# Editing a nanobody against 7,8-dihydroneopterin aldolase

The surface this nanobody covers on 7,8-dihydroneopterin aldolase from Alloprevotella combines strand, loop and helix, with aromatic side chains near charged ones. All structures here are computed, and every rise or fall in binding is a prediction that no measurement has confirmed.

Target: MIEIALHQLQFYAFHGCLPQERVVGGDYTVDVHLILPDATTAIEEDDLNGTVNYAGVYEVVREEMEKPSNLLEHVCGRINRRLLTTFPLISAVTLTLTKVNPPIGAACLGASVTITTKREEV

Starting nanobody: EVQLVESGGGLVQAGESLRLSCAASGSTISKNNVGWYRQPPGKQREGVAAIYGDGGTAYAESVKGRFAISKANAKNTVYLQMNSLRPEDTAVYYCKVYRGIGHYWGQGTQVTVSS

The two are predicted to dock like this:
Amino acid sequence: MIEIALHQLQFYAFHGCLPQERVVGGDYTVDVHLILPDATTAIEEDDLNGTVNYAGVYEVVREEMEKPSNLLEHVCGRINRRLLTTFPLISAVTLTLTKVNPPIGAACLGASVTITTKREEV
Amino acid sequence: EVQLVESGGGLVQAGESLRLSCAASGSTISKNNVGWYRQPPGKQREGVAAIYGDGGTAYAESVKGRFAISKANAKNTVYLQMNSLRPEDTAVYYCKVYRGIGHYWGQGTQVTVSS
């Protein structure tokens, strides 16, 4: 079993329900955690086909982050589904999407949603 | 790197129209989010309109129904059609492109609306 993580991918995006979030946008981070249950080829044979290219993972995340949604949960769902369909070696994706400095009327470093999606759920 | 050049500003009378252009070079912007911002005299820069990679749009309340943002992907250009202009629309208008964590601003174009 391999766990692959991308830490604190940074984006500027337009998610949310407030008009200002949709016109001006804001800063976001994404943490991605991937489970690859069969690691034999990557570990034992040094074969790139036995693992996942994290540059490709980033591109999937970037493309979905450029499509605004009202709910962060909806964004996470789109990303997780697309990662599972794009990379057959992945059995589960855990994604944390954080809205930095959220507009809640208080000092807050970020508000986040974490969603885990398993291959059998897709 | 992305380079942005705004054009189409000028002096007009209230009720008239202008179309601003933001031409991009150095990279294609068809899949990027693009925003128009403005800085009125003596005020902070404010968001006006946005067009997303998926083609969706959003507008500040003060310009809804009067302004329209669009893309011409073949020309690598974003437009802001400004109708029914008012003196309070007087500002320097800037386009901004978001690419990854990069934020790229144009130089701005002056719009002056006389009463």
């Amino acid at each position: 079993m391999i766990e692959i993580a991308l830490h604190q991918l940074q984006f500027y995006a337009f998610h949310g329900c407030l008009p200002q979030e949709r016109v001006v946008g804001g800063d976001y981070t994404v943490d991605v955690h991937l489970i690859l249950p069969d690691a034999t080829t990557a570990i034992e044979e040094d074969d790139l086909n036995g693992t996942v290219n994290y540059a490709g993972v980033y591109e999937v995340v970037r493309e979905e982050m450029e499509k605004p949604s009202n709910l962060l949960e909806h964004v996470c769902g789109r990303i997780n589904r697309r990662l599972l369909t794009t990379f057959p070696l992945i059995s589960a994706v855990t994604l944390t999407l954080t809205k930095v400095n959220p507009p809640i009327g208080a000092a807050c470093l970020g508000a986040s949603v974490t969603i885990t999606t398993k291959r059998e759920e897709v | 790197e992305v380079q942005l050049v705004e054009s189409g500003g000028g002096l007009v009378q209230a009720g008239e129209s202008l179309r601003l252009s933001c031409a991009a070079s150095g990279s294609t912007i068809s899949k990027n989010n693009v925003g128009w911002y403005r800085q009125p005299p003596g005020k902070q820069r404010e968001g006006v309109a946005a067009i997303y990679g998926d083609g969706g749009t959003a507008y500040a309340e003060s310009v809804k129904g009067r302004f329209a943002i669009s893309k011409a992907n073949a020309k690598n250009t974003v437009y802001l059609q400004m109708n029914s202009l008012r003196p309070e629309d007087t500002a320097v208008y800037y386009c901004k492109v978001y690419r990854g964590i990069g934020h790229y601003w144009g130089q701005g174009t002056q719009v002056t609306v006389s009463s």

Residues are numbered sequentially along each chain, without an antibody numbering scheme, and belong to the binder unless identified as the target's. Each step edits the working design, the best so far, and is judged against it.

1. Y98F and H103V alter CDR3, where Y98 rests against target Y12 and F14, and H103 against target Y12. Is predicted binding increased, decreased or unchanged? Decreased, and both edits are dropped. The variant cannot be placed reliably on the target. Valine may cover the target's tyrosine less well than a histidine ring, but the two edits cannot be separated.

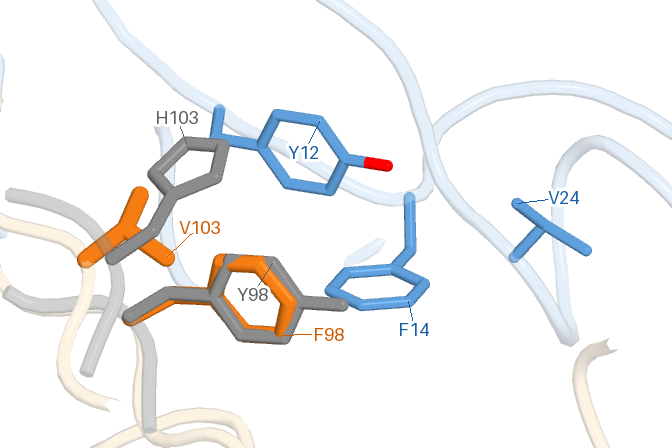
Y98F and H103V near target Y12, F14 and V24, with old side chains gray, new ones orange and target residues blue. The close-ups each come from a single predicted structure, whose polar contacts are dashed; a bond that most other predictions lack is treated as absent in the text.

2. N33D changes a CDR1 residue lying against target F14, and H103S removes the ring beside target Y12. Do they make the modelled binder stickier? No, far less sticky, so neither stays. The binding geometry becomes uncertain. A charge beside a phenyl ring and a lost ring contact could each be costly.

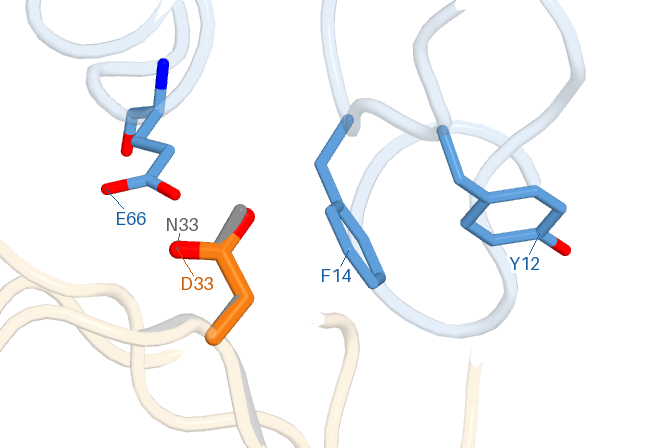
N33D, overlaid on the earlier pose, with target Y12, F14 and E66.

3. Y98D replaces the ring touching target Y12 and F14, while G100I enlarges a CDR3 glycine that grazes target Q10, F11, Y12 and Y58. Is it true that they would impair recognition? True, recognition is predicted to suffer, and the working design stands. D98 keeps target Y12 but loses F14, I100 makes only glancing contact, and I101 leaves target Q10. A short, charged side chain probably covers two aromatic rings poorly.

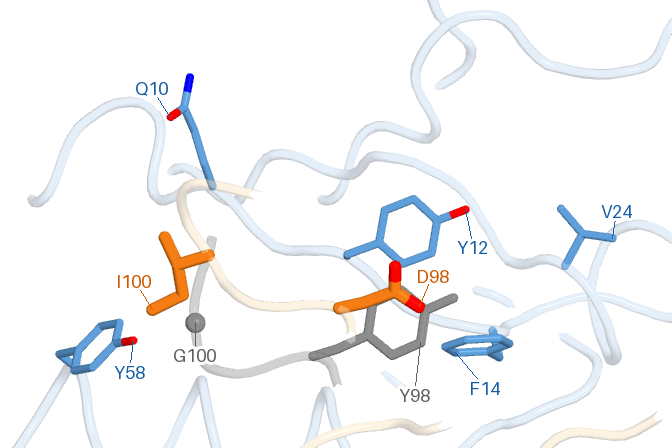
Y98D and G100I with target Q10, Y12, F14, V24 and Y58.

4. N33T edits the CDR1 contact with target F14, and I101S the CDR3 contact with target Q10. Is the interaction likely to be reinforced? Yes, the prediction is that it is, and both edits enter the working design. Both contacts survive, and T33 adds hydrogen bonds to target E66 through its backbone and side chain. Threonine seems suited to this boundary, offering a methyl group for the ring and a hydroxyl for the acid, though S101 may also contribute.

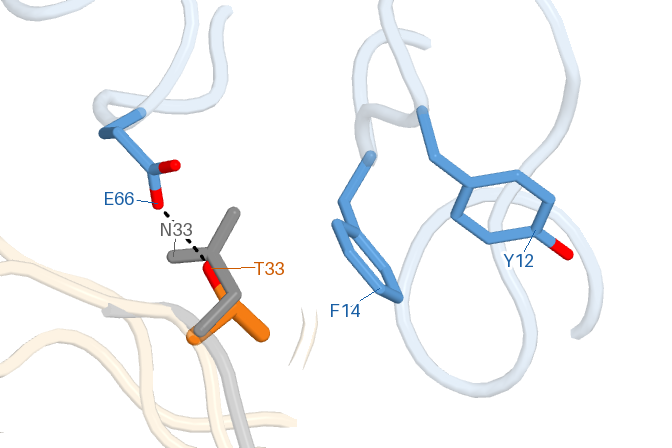
N33T with target Y12, F14 and E66.

5. Y98I swaps out the ring against target Y12 and F14, and G100N changes a glycine whose backbone now hydrogen-bonds to that of target Y12. What are they likely to do to binding? Likely diminish it, so they are set aside. I98 still touches both rings, but N100 loses the backbone bond, and Y52 no longer presses against target R22. A side chain at 100 may prevent the loop's close approach.

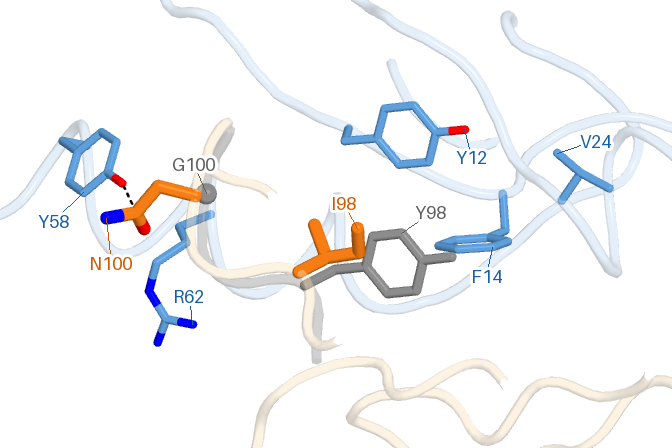
Y98I and G100N with target Y12, F14, V24, Y58 and R62.

6. K31D and N32Y alter CDR1, where K31 brushes target E66 and N32 brushes target R62 and E66. If only variants predicted to bind better are worth making, does this one qualify? It doesn't; predicted binding is about flat, and the working design stays. Y32 settles against target R62, while D31 only skims target R62 and E66. The new contact may be worth little, or be offset by bringing an acid near a glutamate.

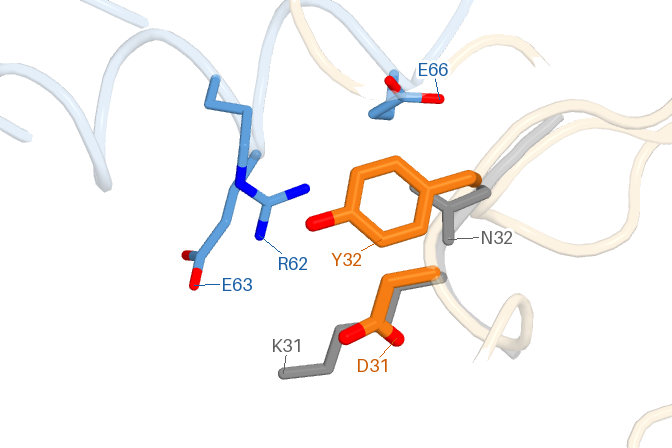
K31D and N32Y with target R62, E63 and E66.

7. T33F replaces the threonine that touches target F14 and bonds to target E66, and H103Q replaces the ring against target Y12. Does computed binding rise, fall or hold? It falls sharply, and both are discarded. No dependable pose emerges. Phenylalanine lacks threonine's hydroxyl and may be too bulky here, although Q103 could share the cost.

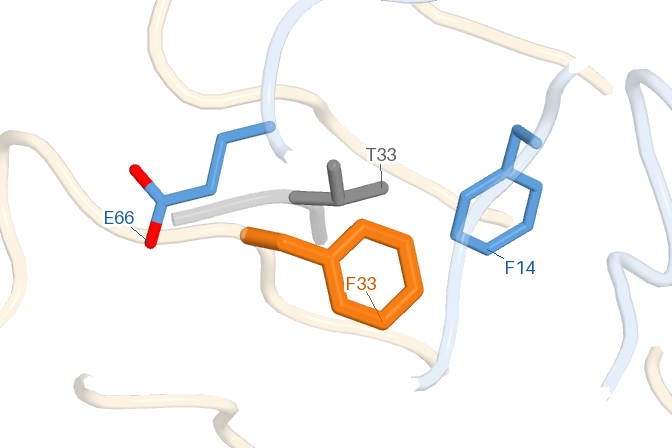
T33F with target F14 and E66.

8. A50L enlarges a CDR2 residue touching target V23, and Y98F removes the hydroxyl from the ring against target Y12 and F14. Is the binder predicted to be stickier? Yes, stickier, and both are carried forward. L50 reaches target F14 as well as V23, and F98 holds both ring contacts. K31 gains a salt bridge to target E63 and N32 a hydrogen bond to target E66, while Y52 and A58 stop resting on target R22. Leucine plausibly fills out a hydrophobic cluster. Y98F also appeared in step 1, so that loss may reflect H103V or the different background.

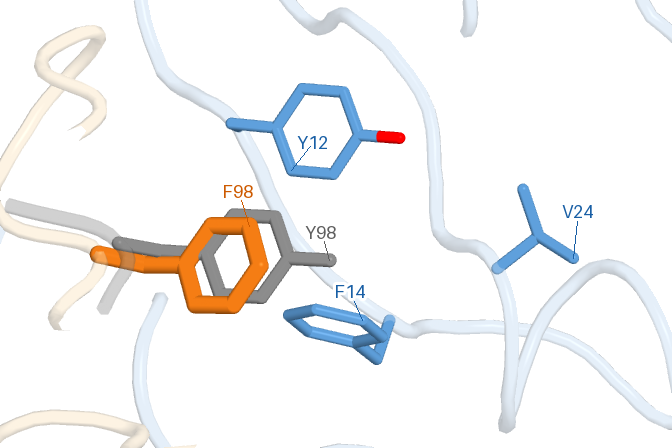
Y98F with target Y12, F14 and V24.

9. F98G and S101G strip two CDR3 side chains, the first touching target Y12 and F14, the second target Q10 and F11. Is it true that recognition would suffer? True, the predicted impairment is large, and neither is kept. The variant finds no well-defined placement. Two extra glycines probably loosen the loop as well as removing contact surface.

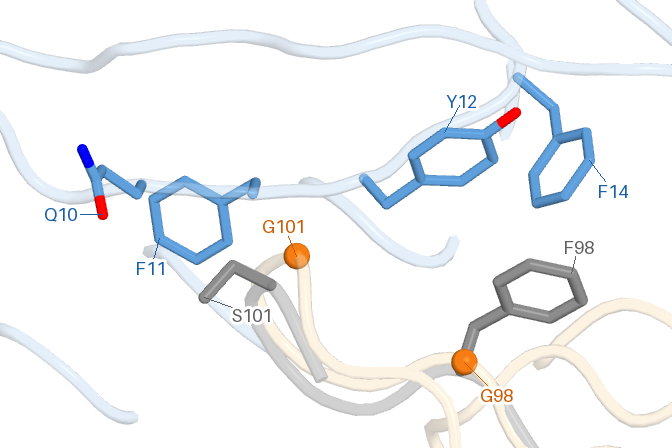
F98G and S101G, overlaid on the earlier pose, with target Q10, F11, Y12 and F14.

10. N32F replaces an asparagine hydrogen-bonded to target E66, and G100V the glycine paired with the backbone of target Y12. Are they likely to reinforce the interaction? No, they are predicted to undermine it severely, and both are dropped. The pose is too uncertain to give contacts. Since an aromatic residue at 32 was tolerated in step 6, crowding by the branched valine is the stronger suspect.

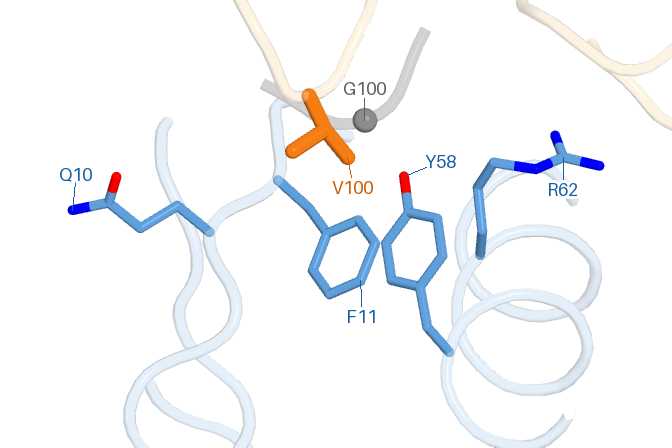
G100V with target Q10, F11, Y58 and R62.

11. A58I enlarges a CDR2 alanine that just reaches target V23, and R99Y removes a CDR3 positive charge close to target R62. What is the likely effect on binding? It is likely diminished, leaving the working design unchanged. Yet I58 rests against target V23, Y99 lies against target R62, and N32 gains a hydrogen bond to that arginine. These favorable-looking contacts do not explain the loss.

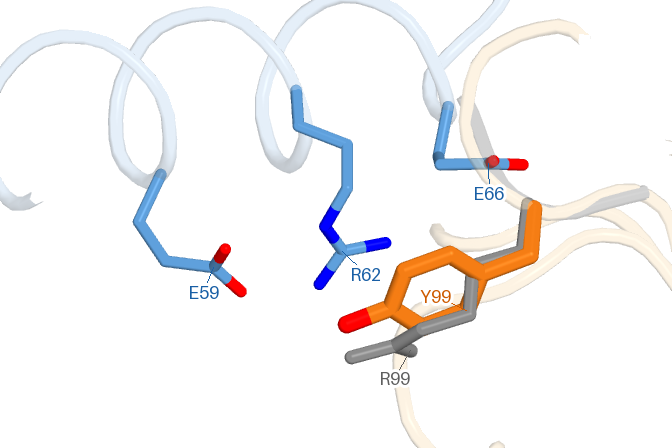
R99Y with target E59, R62 and E66.

12. T33D and G53D put acids in CDR1 and CDR2. T33 touches target F14 and bonds to target E66, whose backbone also pairs with that of G53. Would this variant make a shortlist limited to predicted improvements? It wouldn't; predicted binding drops steeply, and it is rejected. Its placement is unresolved, but two new carboxylates beside a glutamate would be expected to repel it.

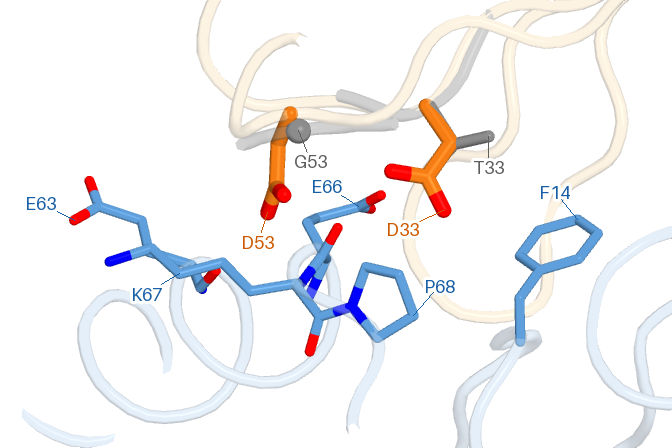
T33D and G53D, overlaid on the earlier pose, with target F14, E63, E66, K67 and P68.

13. T33F replaces the threonine contacting target F14 and E66, and F98Y restores a hydroxyl to the ring against target Y12 and F14. Is modelled binding increased, decreased or unchanged? Greatly decreased, so neither is retained. The complex cannot be modelled with confidence. Tyrosine at 98 was compatible with earlier working designs, so this result and step 7 point toward F33 fitting poorly.

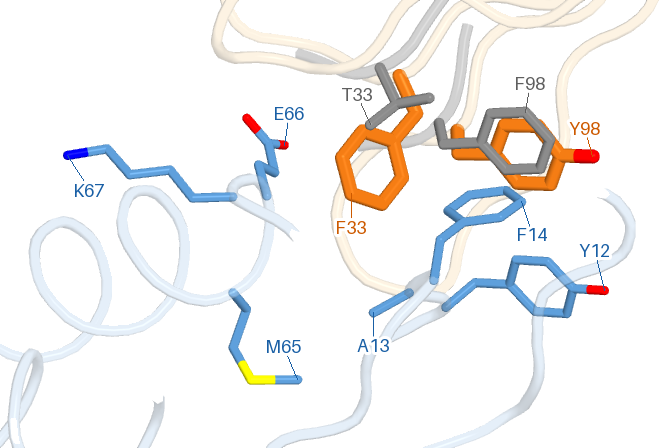
T33F and F98Y with target Y12, A13, F14, M65, E66 and K67.

14. T28I and N32S alter CDR1, where T28 has no lasting target contact and N32 hydrogen-bonds to target E66. Do they make the binder stickier in the model? Yes, stickier, and both join the working design. I28 still makes no consistent contact, and S32 only brushes target R62 and E66. However, the backbone of K31 now bonds to target R62, and that of G100 to target E66. The benefit may be indirect, with the loops settling differently, and cannot be assigned to either edit.

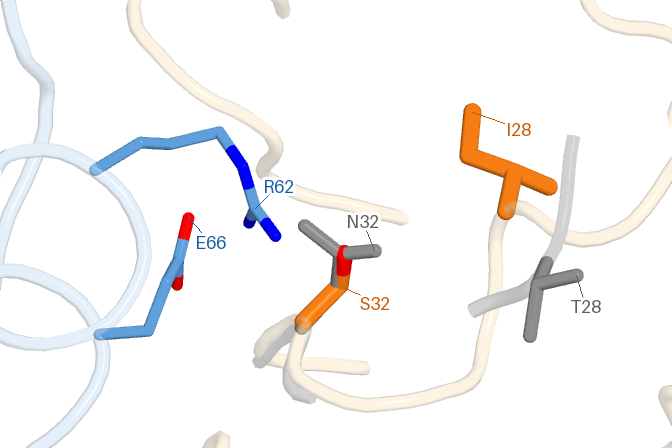
T28I and N32S with target R62 and E66.

15. L50P changes the leucine against target F14 and V23, and G100S the glycine whose backbone bonds to target Y12 and E66. Is it true that they would impair recognition? True, according to the prediction, and both are left behind. P50 keeps both contacts and A58 regains target R22, but S100 trades both backbone bonds for a hydrogen bond to target Y58. K31 also loses its salt bridge to target E63. Even a small side chain may displace this loop, though proline could disturb CDR2 too.

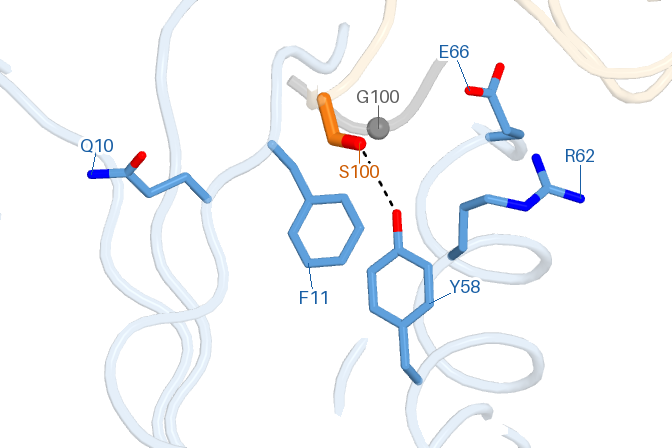
G100S with target Q10, F11, Y58, R62 and E66.

16. G53S changes the glycine paired with the backbone of target E66, and F98Y the ring against target Y12 and F14. Is the interaction likely to be reinforced? No, it is likely undermined, and the working design stands. Y98 keeps both contacts, and S53 touches target E66 and bonds to its backbone. But T33 loses both bonds to target E66, and D54 leaves target K67. Serine may upset the fit around the glutamate, although the added hydroxyl at 98 could also matter.

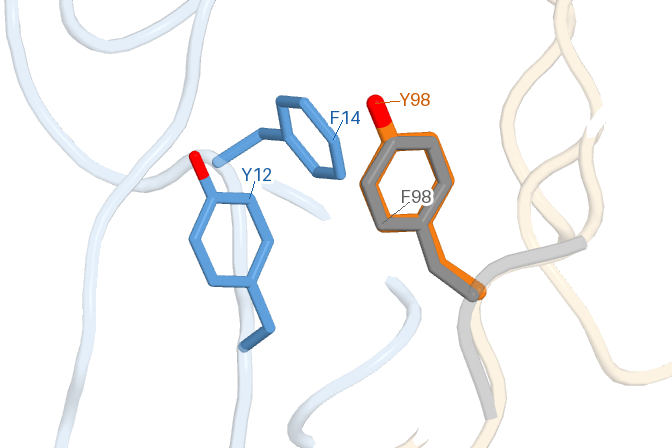
F98Y with target Y12 and F14.

The best design comes from step 14 and carries T28I, N32S, N33T, A50L, Y98F and I101S. It is predicted to bind far better than the starting nanobody, with a confidently modelled interface.

Final nanobody: EVQLVESGGGLVQAGESLRLSCAASGSIISKSTVGWYRQPPGKQREGVALIYGDGGTAYAESVKGRFAISKANAKNTVYLQMNSLRPEDTAVYYCKVFRGSGHYWGQGTQVTVSS

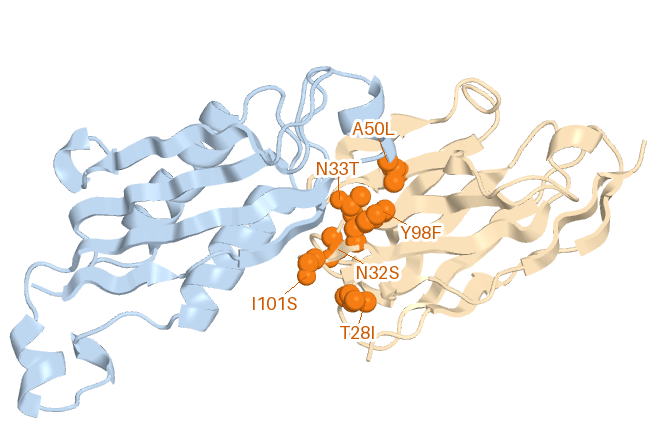
The final complex, with the target pale blue, the binder pale orange and side chains that differ from the start as orange spheres.

Because the edits came in pairs, preferences at single positions remain inferences. The predictions favor hydrophobic and aromatic cover for target Y12, F14 and V23: leucine at binder position 50 and phenylalanine at 98, supported by Y52 and H103. Around target E66 they favor small residues and hydrogen bonds, with threonine at 33 and glycine at 53 and 100, where the backbone does the bonding. At the edges, K31 supplies a positive charge for target E63, S101 meets target Q10, and serine suffices at 32.

The predictions disfavor acids or a bulky ring at 33, added side chains at 53 or 100, and loss of the rings at 98 or 103. They also counsel keeping R99, despite its like charge beside target R62.